# Editing a minibinder against a UmuC domain-containing protein

A phenylalanine sits on one of this target's strands, where the modelled binder meets it twice: one binder residue hydrogen-bonds to its backbone, and a binder helix packs against it. The target is a UmuC domain-containing protein from the Bacillus cereus group, and the sequence here may be just one domain of it. The binder is a 75-residue minibinder. Every structure and every change in binding described here is a computed prediction, not a measurement.

Target sequence: MQYVPIEDFHQYSIDEFFMNITDSIHLFAQDPNEFATKFKREIYDHTRIEYTIGIAPNPLMSKVALDIEAKKNKDGIACWKYENIPTKL

Starting design: SPPVLWVAVRPVEKDPEMARVYTRYGPLLLRAMLAGDSAAFDRVLIEMVDALNRVDPSGRYRAEEEGGRLRLRKQ

Co-folded model of the target and the binder:
């Protein structure tokens, strides 16, 4: 079992991880899609690990965005907002 | 104030042996990358390279320095 005490990183299952980027996104990108694109490219370039990425206002919805939409997208990325969530489900 | 944003990530991997390596080391690499901690990132990457070589010795994986950064290379 892995224990992670830092505020911005949470592991909820063996193959799924959540990150709160609310306070750090502005250091890397202007919006969530740009962040995901840069992050995915950077980690792949250094590690060759390809990630599927879901972004949303809470952890549950970020996992749902990943499972429902991101997996089907060419870039492996889905970004959901509160105002858009009803139309996505 | 900025809207709350959460990111969920899952590795795309078909080979179970490789998937186990990614599951073990990926979160540590992500944490180090997001924190801007290059030293931690490099240490974890080296450990992952060792694990990859145990799973697939024919890949002859290595951590290669380029421009002051480590990255994984398969030969």
């Amino acid at each position: 079992m892995q224990y992670v005490p830092i505020e911005d990183f949470h592991q909820y299952s063996i193959d799924e991880f959540f990150m709160n980027i609310t306070d750090s996104i502005h250091l890397f990108a202007q919006d969530p899609n740009e962040f995901a694109t840069k992050f995915k490219r950077e980690i792949y370039d250094h590690t060759r690990i390809e990630y599927t990425i879901g972004i949303a206002p809470n952890p549950l919805m970020s996992k749902v965005a990943l499972d429902i939409e991101a997996k089907k997208n060419k870039d492996g990325i889905a970004c959901w907002k509160y105002e858009n969530i009803p139309t996505k489900l | 104030s900025p809207p709350v944003l959460w990111v969920a990530v899952r590795p795309v991997e078909k080979d179970p042996e490789m998937a186990r390596v990614y599951t073990r080391y990926g979160p540590l690499l992500l944490r180090a990358m997001l924190a801007g901690d290059s030293a931690a990132f490099d240490r974890v990457l080296i450990e992952m390279v060792d694990a990859l070589n145990r799973v697939d010795p024919s890949g002859r994986y290595r951590a290669e320095e380029e421009g002051g950064r480590l990255r994984l290379r398969k030969q």

That phenylalanine is the target's F17. The binder's first strand and its flanking loops run between two stretches of the target, making backbone hydrogen bonds to F17, M19 and I21 on one side and to E50, T52, G54 and A56 on the other. The binder's first helix covers a largely hydrophobic target surface that includes F9, F39, I43 and Y51, while its third strand lies beside the target's H46.

Each variant is built on the best design so far and compared with it. Edits always refer to binder residues.

## 1. R71->K

The binder's R71, on the third strand, forms a salt bridge with the target's D45 and packs against its H46. With R71->K, the predicted hold on the target is looser, so the starting design stays.

Lysine still touches H46 but makes no salt bridge, and the binder's L30 gains contact with the target's M19. Losing the bridge may be the cost in this design: lysine has the same charge as arginine, but a shorter reach and fewer hydrogen-bond donors.

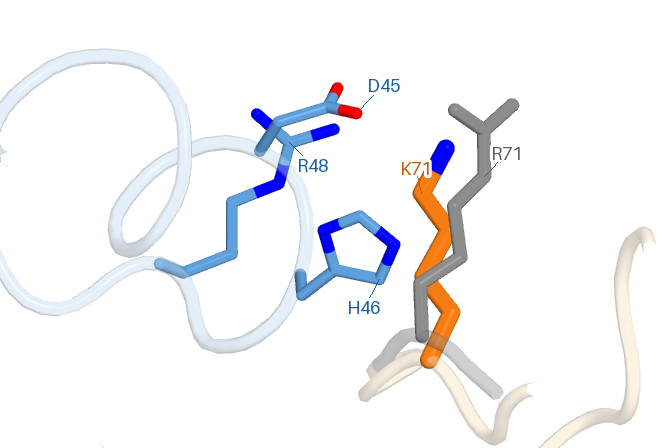
R71->K beside the target's D45, H46 and R48, with the old side chain in gray, the new one in orange and target residues in blue. Only one of the repeated predictions is pictured each time, with dashes for its possible hydrogen bonds; the discussion ignores those that don't recur across predictions.

## 2. G26->W

The binder's G26, in the first helix, only grazes the target's I49 and Y51. Modelling G26->W suggests poorer binding, and the edit is dropped.

Tryptophan hydrogen-bonds to the backbone of the target's I14 and packs against I14, D15, F17 and Y51. However, the binder shifts: its L5 loses hydrogen bonds to the target's I21 and T22, while its P3 takes over the bond to I21. The large ring probably fits only by displacing the binder, so new local contacts come at a price elsewhere.

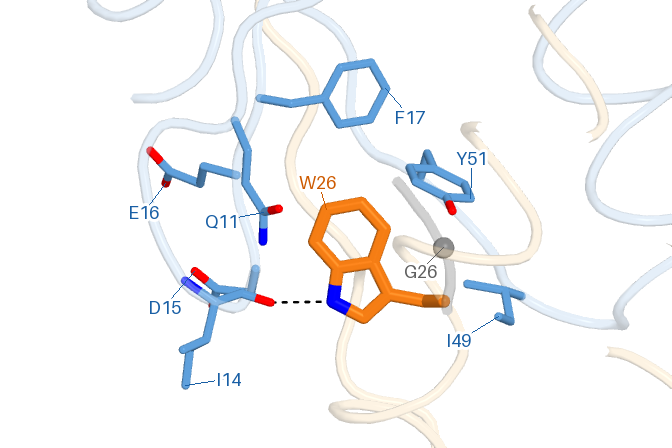
G26->W among the target's I14, D15, F17, I49 and Y51.

## 3. L72->I

The binder's L72, on the third strand, shares a backbone hydrogen bond with the target's H46 and packs against T47 and R48. Between the starting design and the L72->I variant, the better predicted binder is the variant, which becomes the best design so far.

Isoleucine keeps the same contacts, so they do not explain the gain. One possibility is that its side chain, which branches close to the backbone and generally favors strands, steadies this segment.

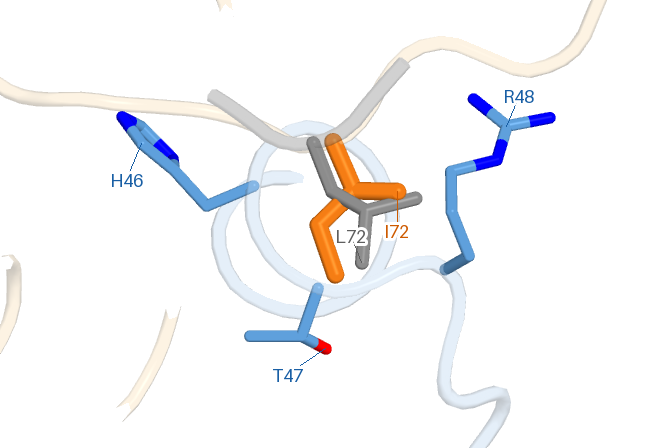
L72->I beside the target's H46, T47 and R48.

## 4. A35->L and I72->Y

The binder's A35, in the first helix, brushes the target's Q2, and its I72 makes the contacts just described. With A35->L and I72->Y together, the predicted hold is much looser. Neither edit is kept.

Leucine finds no lasting contact. Tyrosine still packs against the target's T47 and R48 but loses the backbone bond to H46. Farther away, the binder's R10 loses its salt bridge to the target's D67. A bulky ring may disturb the third strand, though the two edits' effects cannot be separated.

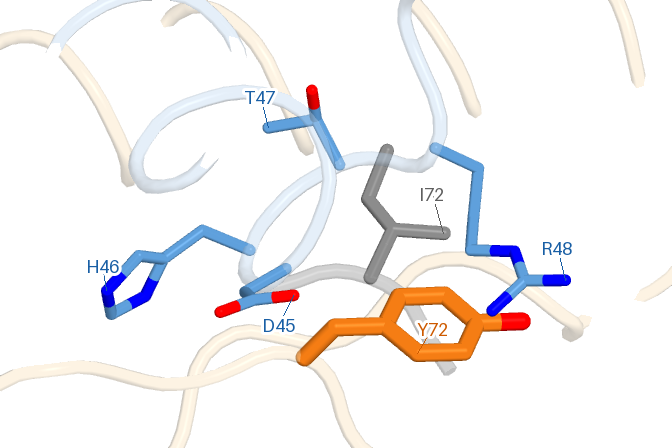
I72->Y beside the target's D45, H46, T47 and R48.

## 5. A8->N and L45->F

The binder's A8, in the first strand, packs against the target's F18 and S62 and shares a backbone hydrogen bond with G54. The binder's L45, in the second helix, makes only glancing contact with the target's H46. The prediction for A8->N with L45->F is far poorer binding, and both are discarded.

Asparagine keeps alanine's contacts, reaches the target's K63 and L66, and hydrogen-bonds to the F17 backbone. Phenylalanine packs against the target's H46 and T47, while the binder's R71 leaves H46 and ends up near the target's like-charged R48. Either larger side chain could be crowding its neighbors.

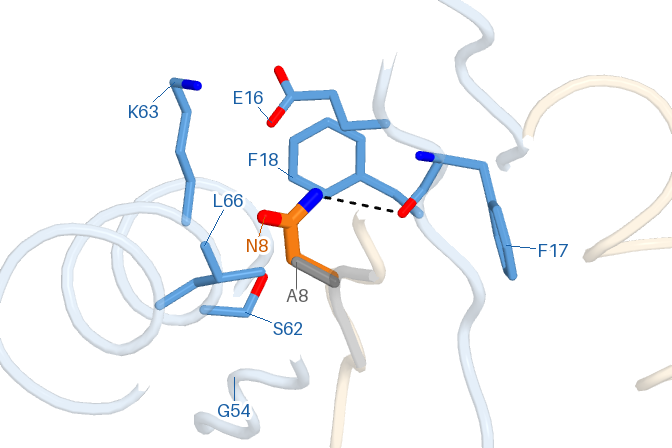
A8->N among the target's F17, F18, G54, S62, K63 and L66.

## 6. Y22->K

The binder's Y22, in the first helix, rests against the target's I49. Between the best design so far and the Y22->K variant, neither is clearly the better predicted binder, so the tyrosine stays.

Lysine also packs against I49. Its hydrocarbon stem can probably stand in for the ring at this contact.

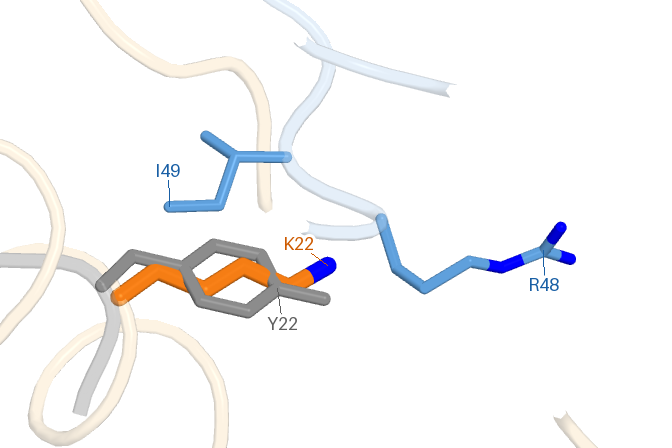
Y22->K near the target's R48 and I49.

## 7. R31->Q

The binder's R31, in the first helix, packs against the target's I6 and F9. R31->Q leaves the predicted hold neither tighter nor looser and is not adopted.

Glutamine retains F9 but loses I6. Both partners are nonpolar, and neither the I6 contact nor arginine's charge seems to count for much.

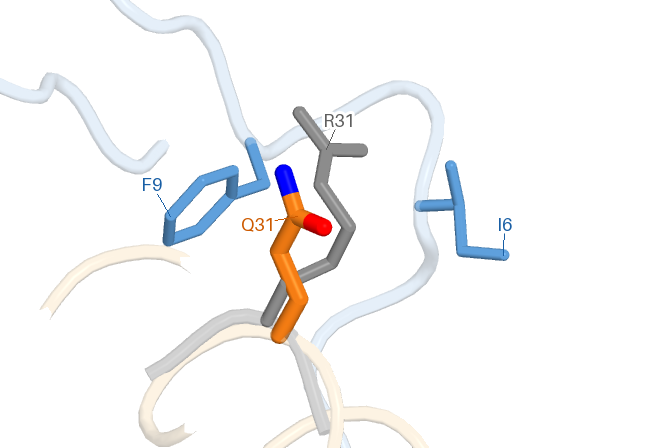
R31->Q beside the target's I6 and F9.

## 8. V4->I

The binder's V4, in the loop before the first strand, lies at the fringe of the target's T22, A56 and P57. Modelling V4->I points to poorer binding, so valine remains.

Isoleucine packs against P57, and no contact is lost elsewhere. The contacts offer no explanation for the decline.

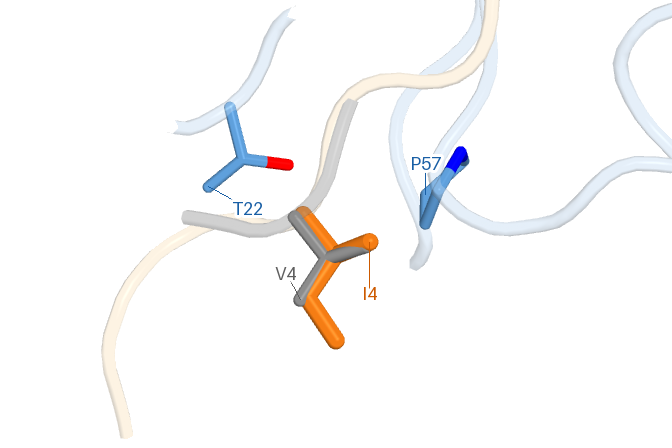
V4->I near the target's T22 and P57.

## 9. R71->L

In the best design so far, the binder's R71 packs against the target's H46 but no longer bridges to D45. Comparing that design with the R71->L variant, the prediction favors neither, and arginine stays.

Leucine keeps the H46 contact. The binder's R69 gains a salt bridge to the target's E42, while the binder's F41 loses touch with H46. Unlike the earlier lysine, leucine replaces an arginine that has no salt bridge to lose, which may explain the different outcomes.

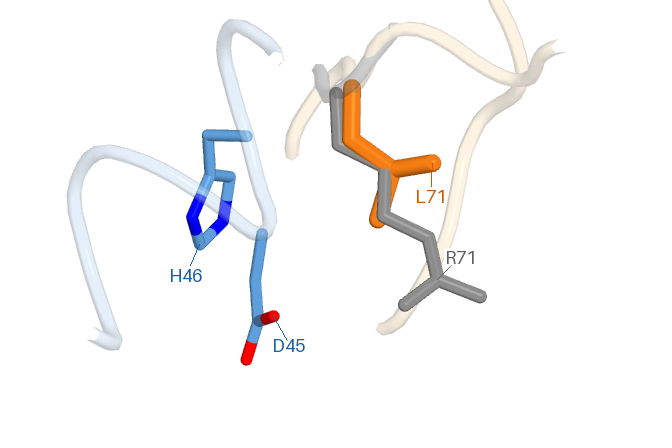
R71->L beside the target's D45 and H46.

## 10. R10->F

The binder's R10, in the first strand, forms salt bridges with the target's E16 and D67 and packs against D15, E16 and L66. It also sits near the target's positively charged K63 and K71. R10->F loosens the predicted hold and is set aside.

Phenylalanine keeps the backbone bond to the target's T52 and packs against D15, L66 and K71, but it cannot form salt bridges. Pairing with the acidic residues apparently outweighs any repulsion from the lysines.

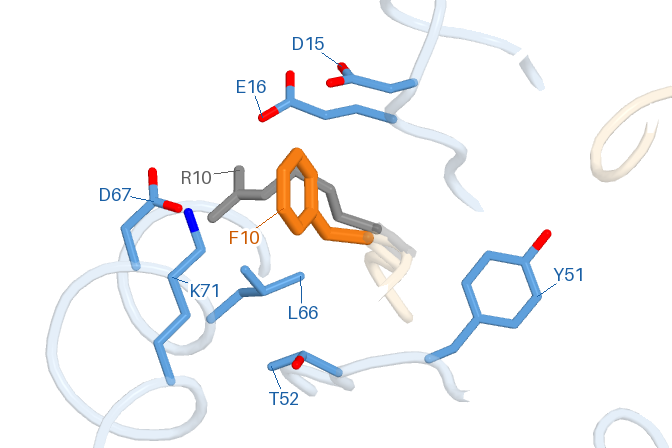
R10->F among the target's D15, E16, T52, L66, D67 and K71.

## 11. A8->E

The binder's A8 sits against the target's F18 and S62, with its backbone bonded to G54. Modelling A8->E on its own suggests weaker binding, and alanine is retained.

Glutamate loses all three contacts and instead packs against the target's L66 and E16, bringing two negative charges together. The binder's V7 also loses the target's I55. Charge repulsion probably contributes, and limited room would fit both this result and the asparagine variant.

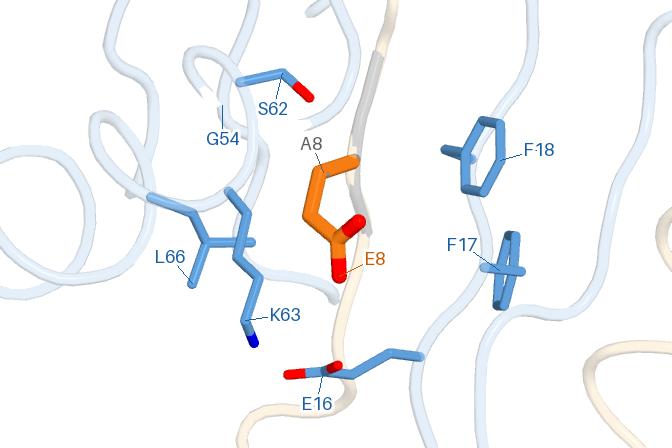
A8->E among the target's E16, F18, G54, S62 and L66.

## 12. W6->A

The binder's W6, in the first strand, spreads across the target's H10, F18, M19, N20, N58 and P59 and shares a backbone hydrogen bond with A56. Set against the W6->A variant, the best design so far is the better predicted binder and keeps its place.

Alanine preserves the backbone bond and the contacts with N58 and P59 but cannot reach the rest. The binder's V4 gains contact with the target's P57, which apparently does not make up for the surface the ring covered.

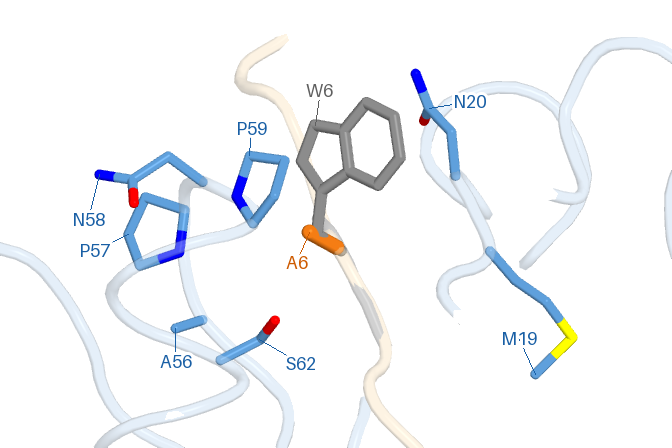
W6->A near the target's M19, N20, A56, N58 and P59.

## 13. W6->F

The same binder tryptophan, with its broad contact from the target's H10 to P59, now gives way to a smaller aromatic ring. With W6->F the predicted hold is looser, so tryptophan stays.

Phenylalanine keeps the target's N20, N58 and P59 and the A56 backbone bond, but misses H10, F18 and M19, as alanine does. The site seems to need the reach of the double ring, and aromatic character alone falls short.

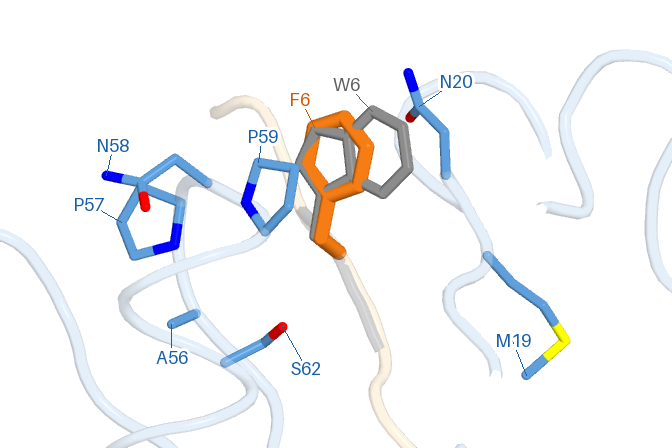
W6->F near the target's M19, N20, A56, N58 and P59.

## 14. Y22->K and P27->A

In the binder's first helix, Y22 touches the target's I49, and P27 touches its Q11 and F17. Modelling Y22->K with P27->A suggests better binding, and this variant becomes the best design so far.

Lysine keeps I49, and alanine keeps F17 but not Q11. The binder's L30 also loses contact with the target's F17, so added contacts do not explain the gain. Because Y22->K alone makes little difference, P27->A probably matters, either by itself or in combination. Proline lacks the backbone NH used in helical hydrogen bonding, so alanine may let the helix settle better.

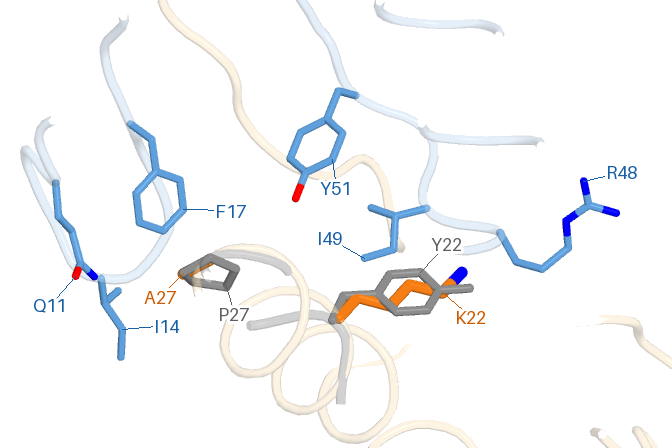
Y22->K and P27->A near the target's Q11, F17 and I49.

## 15. L5->Q and R60->G

The binder's L5, just before the first strand, packs against the target's I21, I25 and P32 and hydrogen-bonds through the backbone to I21 and T22. The binder's R60, in a loop, has no lasting target contact. Between the best design so far and the variant with L5->Q and R60->G, neither is predicted to bind clearly better, and the edits are left out.

Glutamine keeps both hydrogen bonds and the I21 packing but loses I25 and P32. Glycine makes no lasting contact either. Both edits may be harmless, or their effects may cancel.

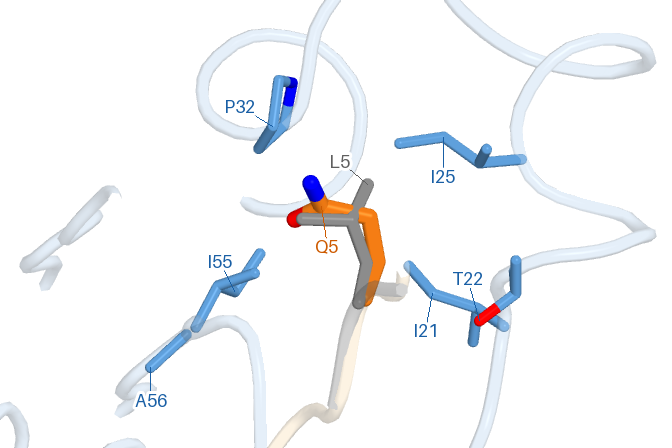
L5->Q among the target's I21, T22, I25 and P32.

## 16. P2->N

The binder's P2, near the start of the chain, packs against the target's T22. P2->N leaves the predicted hold about the same, and proline remains.

Asparagine only skims the target's T22 and D23. Packing at this edge of the interface seems to contribute little.

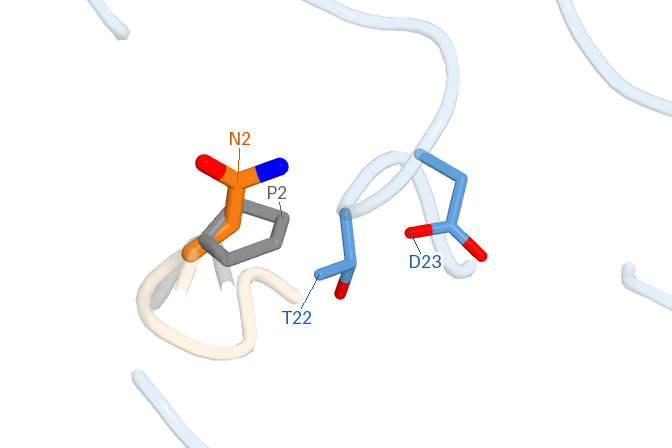
P2->N near the target's T22 and D23.

## 17. L5->Q

Here the binder's L5, which packs against the target's I21, I25 and P32, is edited alone. Modelling L5->Q suggests essentially unchanged binding, so leucine stays.

Glutamine again gives up I25 and P32 while keeping the I21 packing and the hydrogen bonds to I21 and T22. The outer hydrophobic contacts appear dispensable, and there is no sign that R60->G masks a penalty in the paired variant.

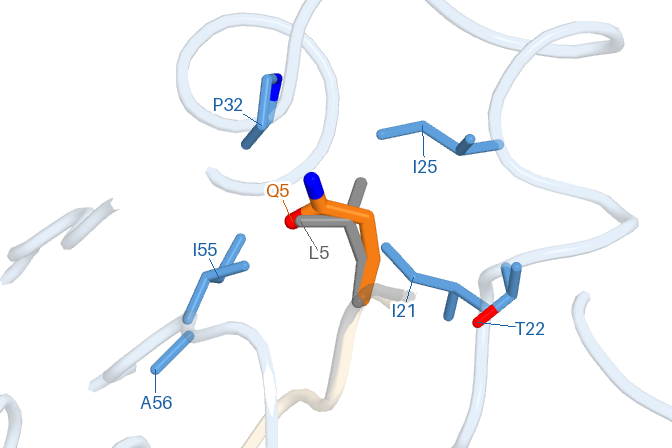
L5->Q on its own among the target's I21, T22, I25 and P32.

## The best design and what the target favors

The best design overall is variant 14, which carries Y22->K, P27->A and L72->I. It is predicted to bind better than the starting design, and its interface is modelled with confidence.

Final design: SPPVLWVAVRPVEKDPEMARVKTRYGALLLRAMLAGDSAAFDRVLIEMVDALNRVDPSGRYRAEEEGGRLRIRKQ

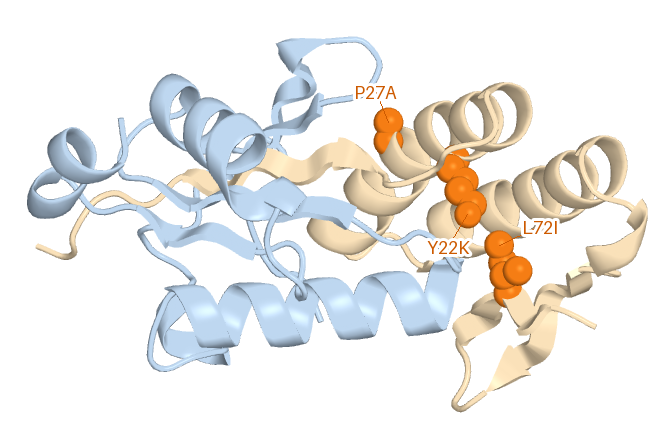
The whole final complex, with the target in pale blue, the binder in pale orange and the side chains that differ from the start as orange spheres.

The predictions favor keeping the binder's first strand paired with the target along both edges. On that strand, they favor tryptophan at 6 to reach the target's H10, F18 and M19, a small alanine at 8 against F18 and S62, and arginine at 10 to pair with the acidic D15, E16 and D67. The binder's V7, V9 and L30 supply further hydrophobic packing, though no variant tests them.

In the binder's first helix, the predictions favor glycine over tryptophan at 26, and alanine at 27 together with lysine at 22. On its third strand, they favor isoleucine at 72, with the backbone bond to the target's H46 intact. Binder positions 2, 5, 22 and 31 tolerate the polar replacements tried, and 71 accepts leucine in a design where it has no salt bridge.

The predictions argue against shrinking the binder's W6, removing the charge of its R10, placing an acid near the target's E16, or enlarging the binder's V4 to isoleucine. They also counsel against adding bulk simply to touch more of the target, since several variants that gain contacts this way are predicted to bind more weakly.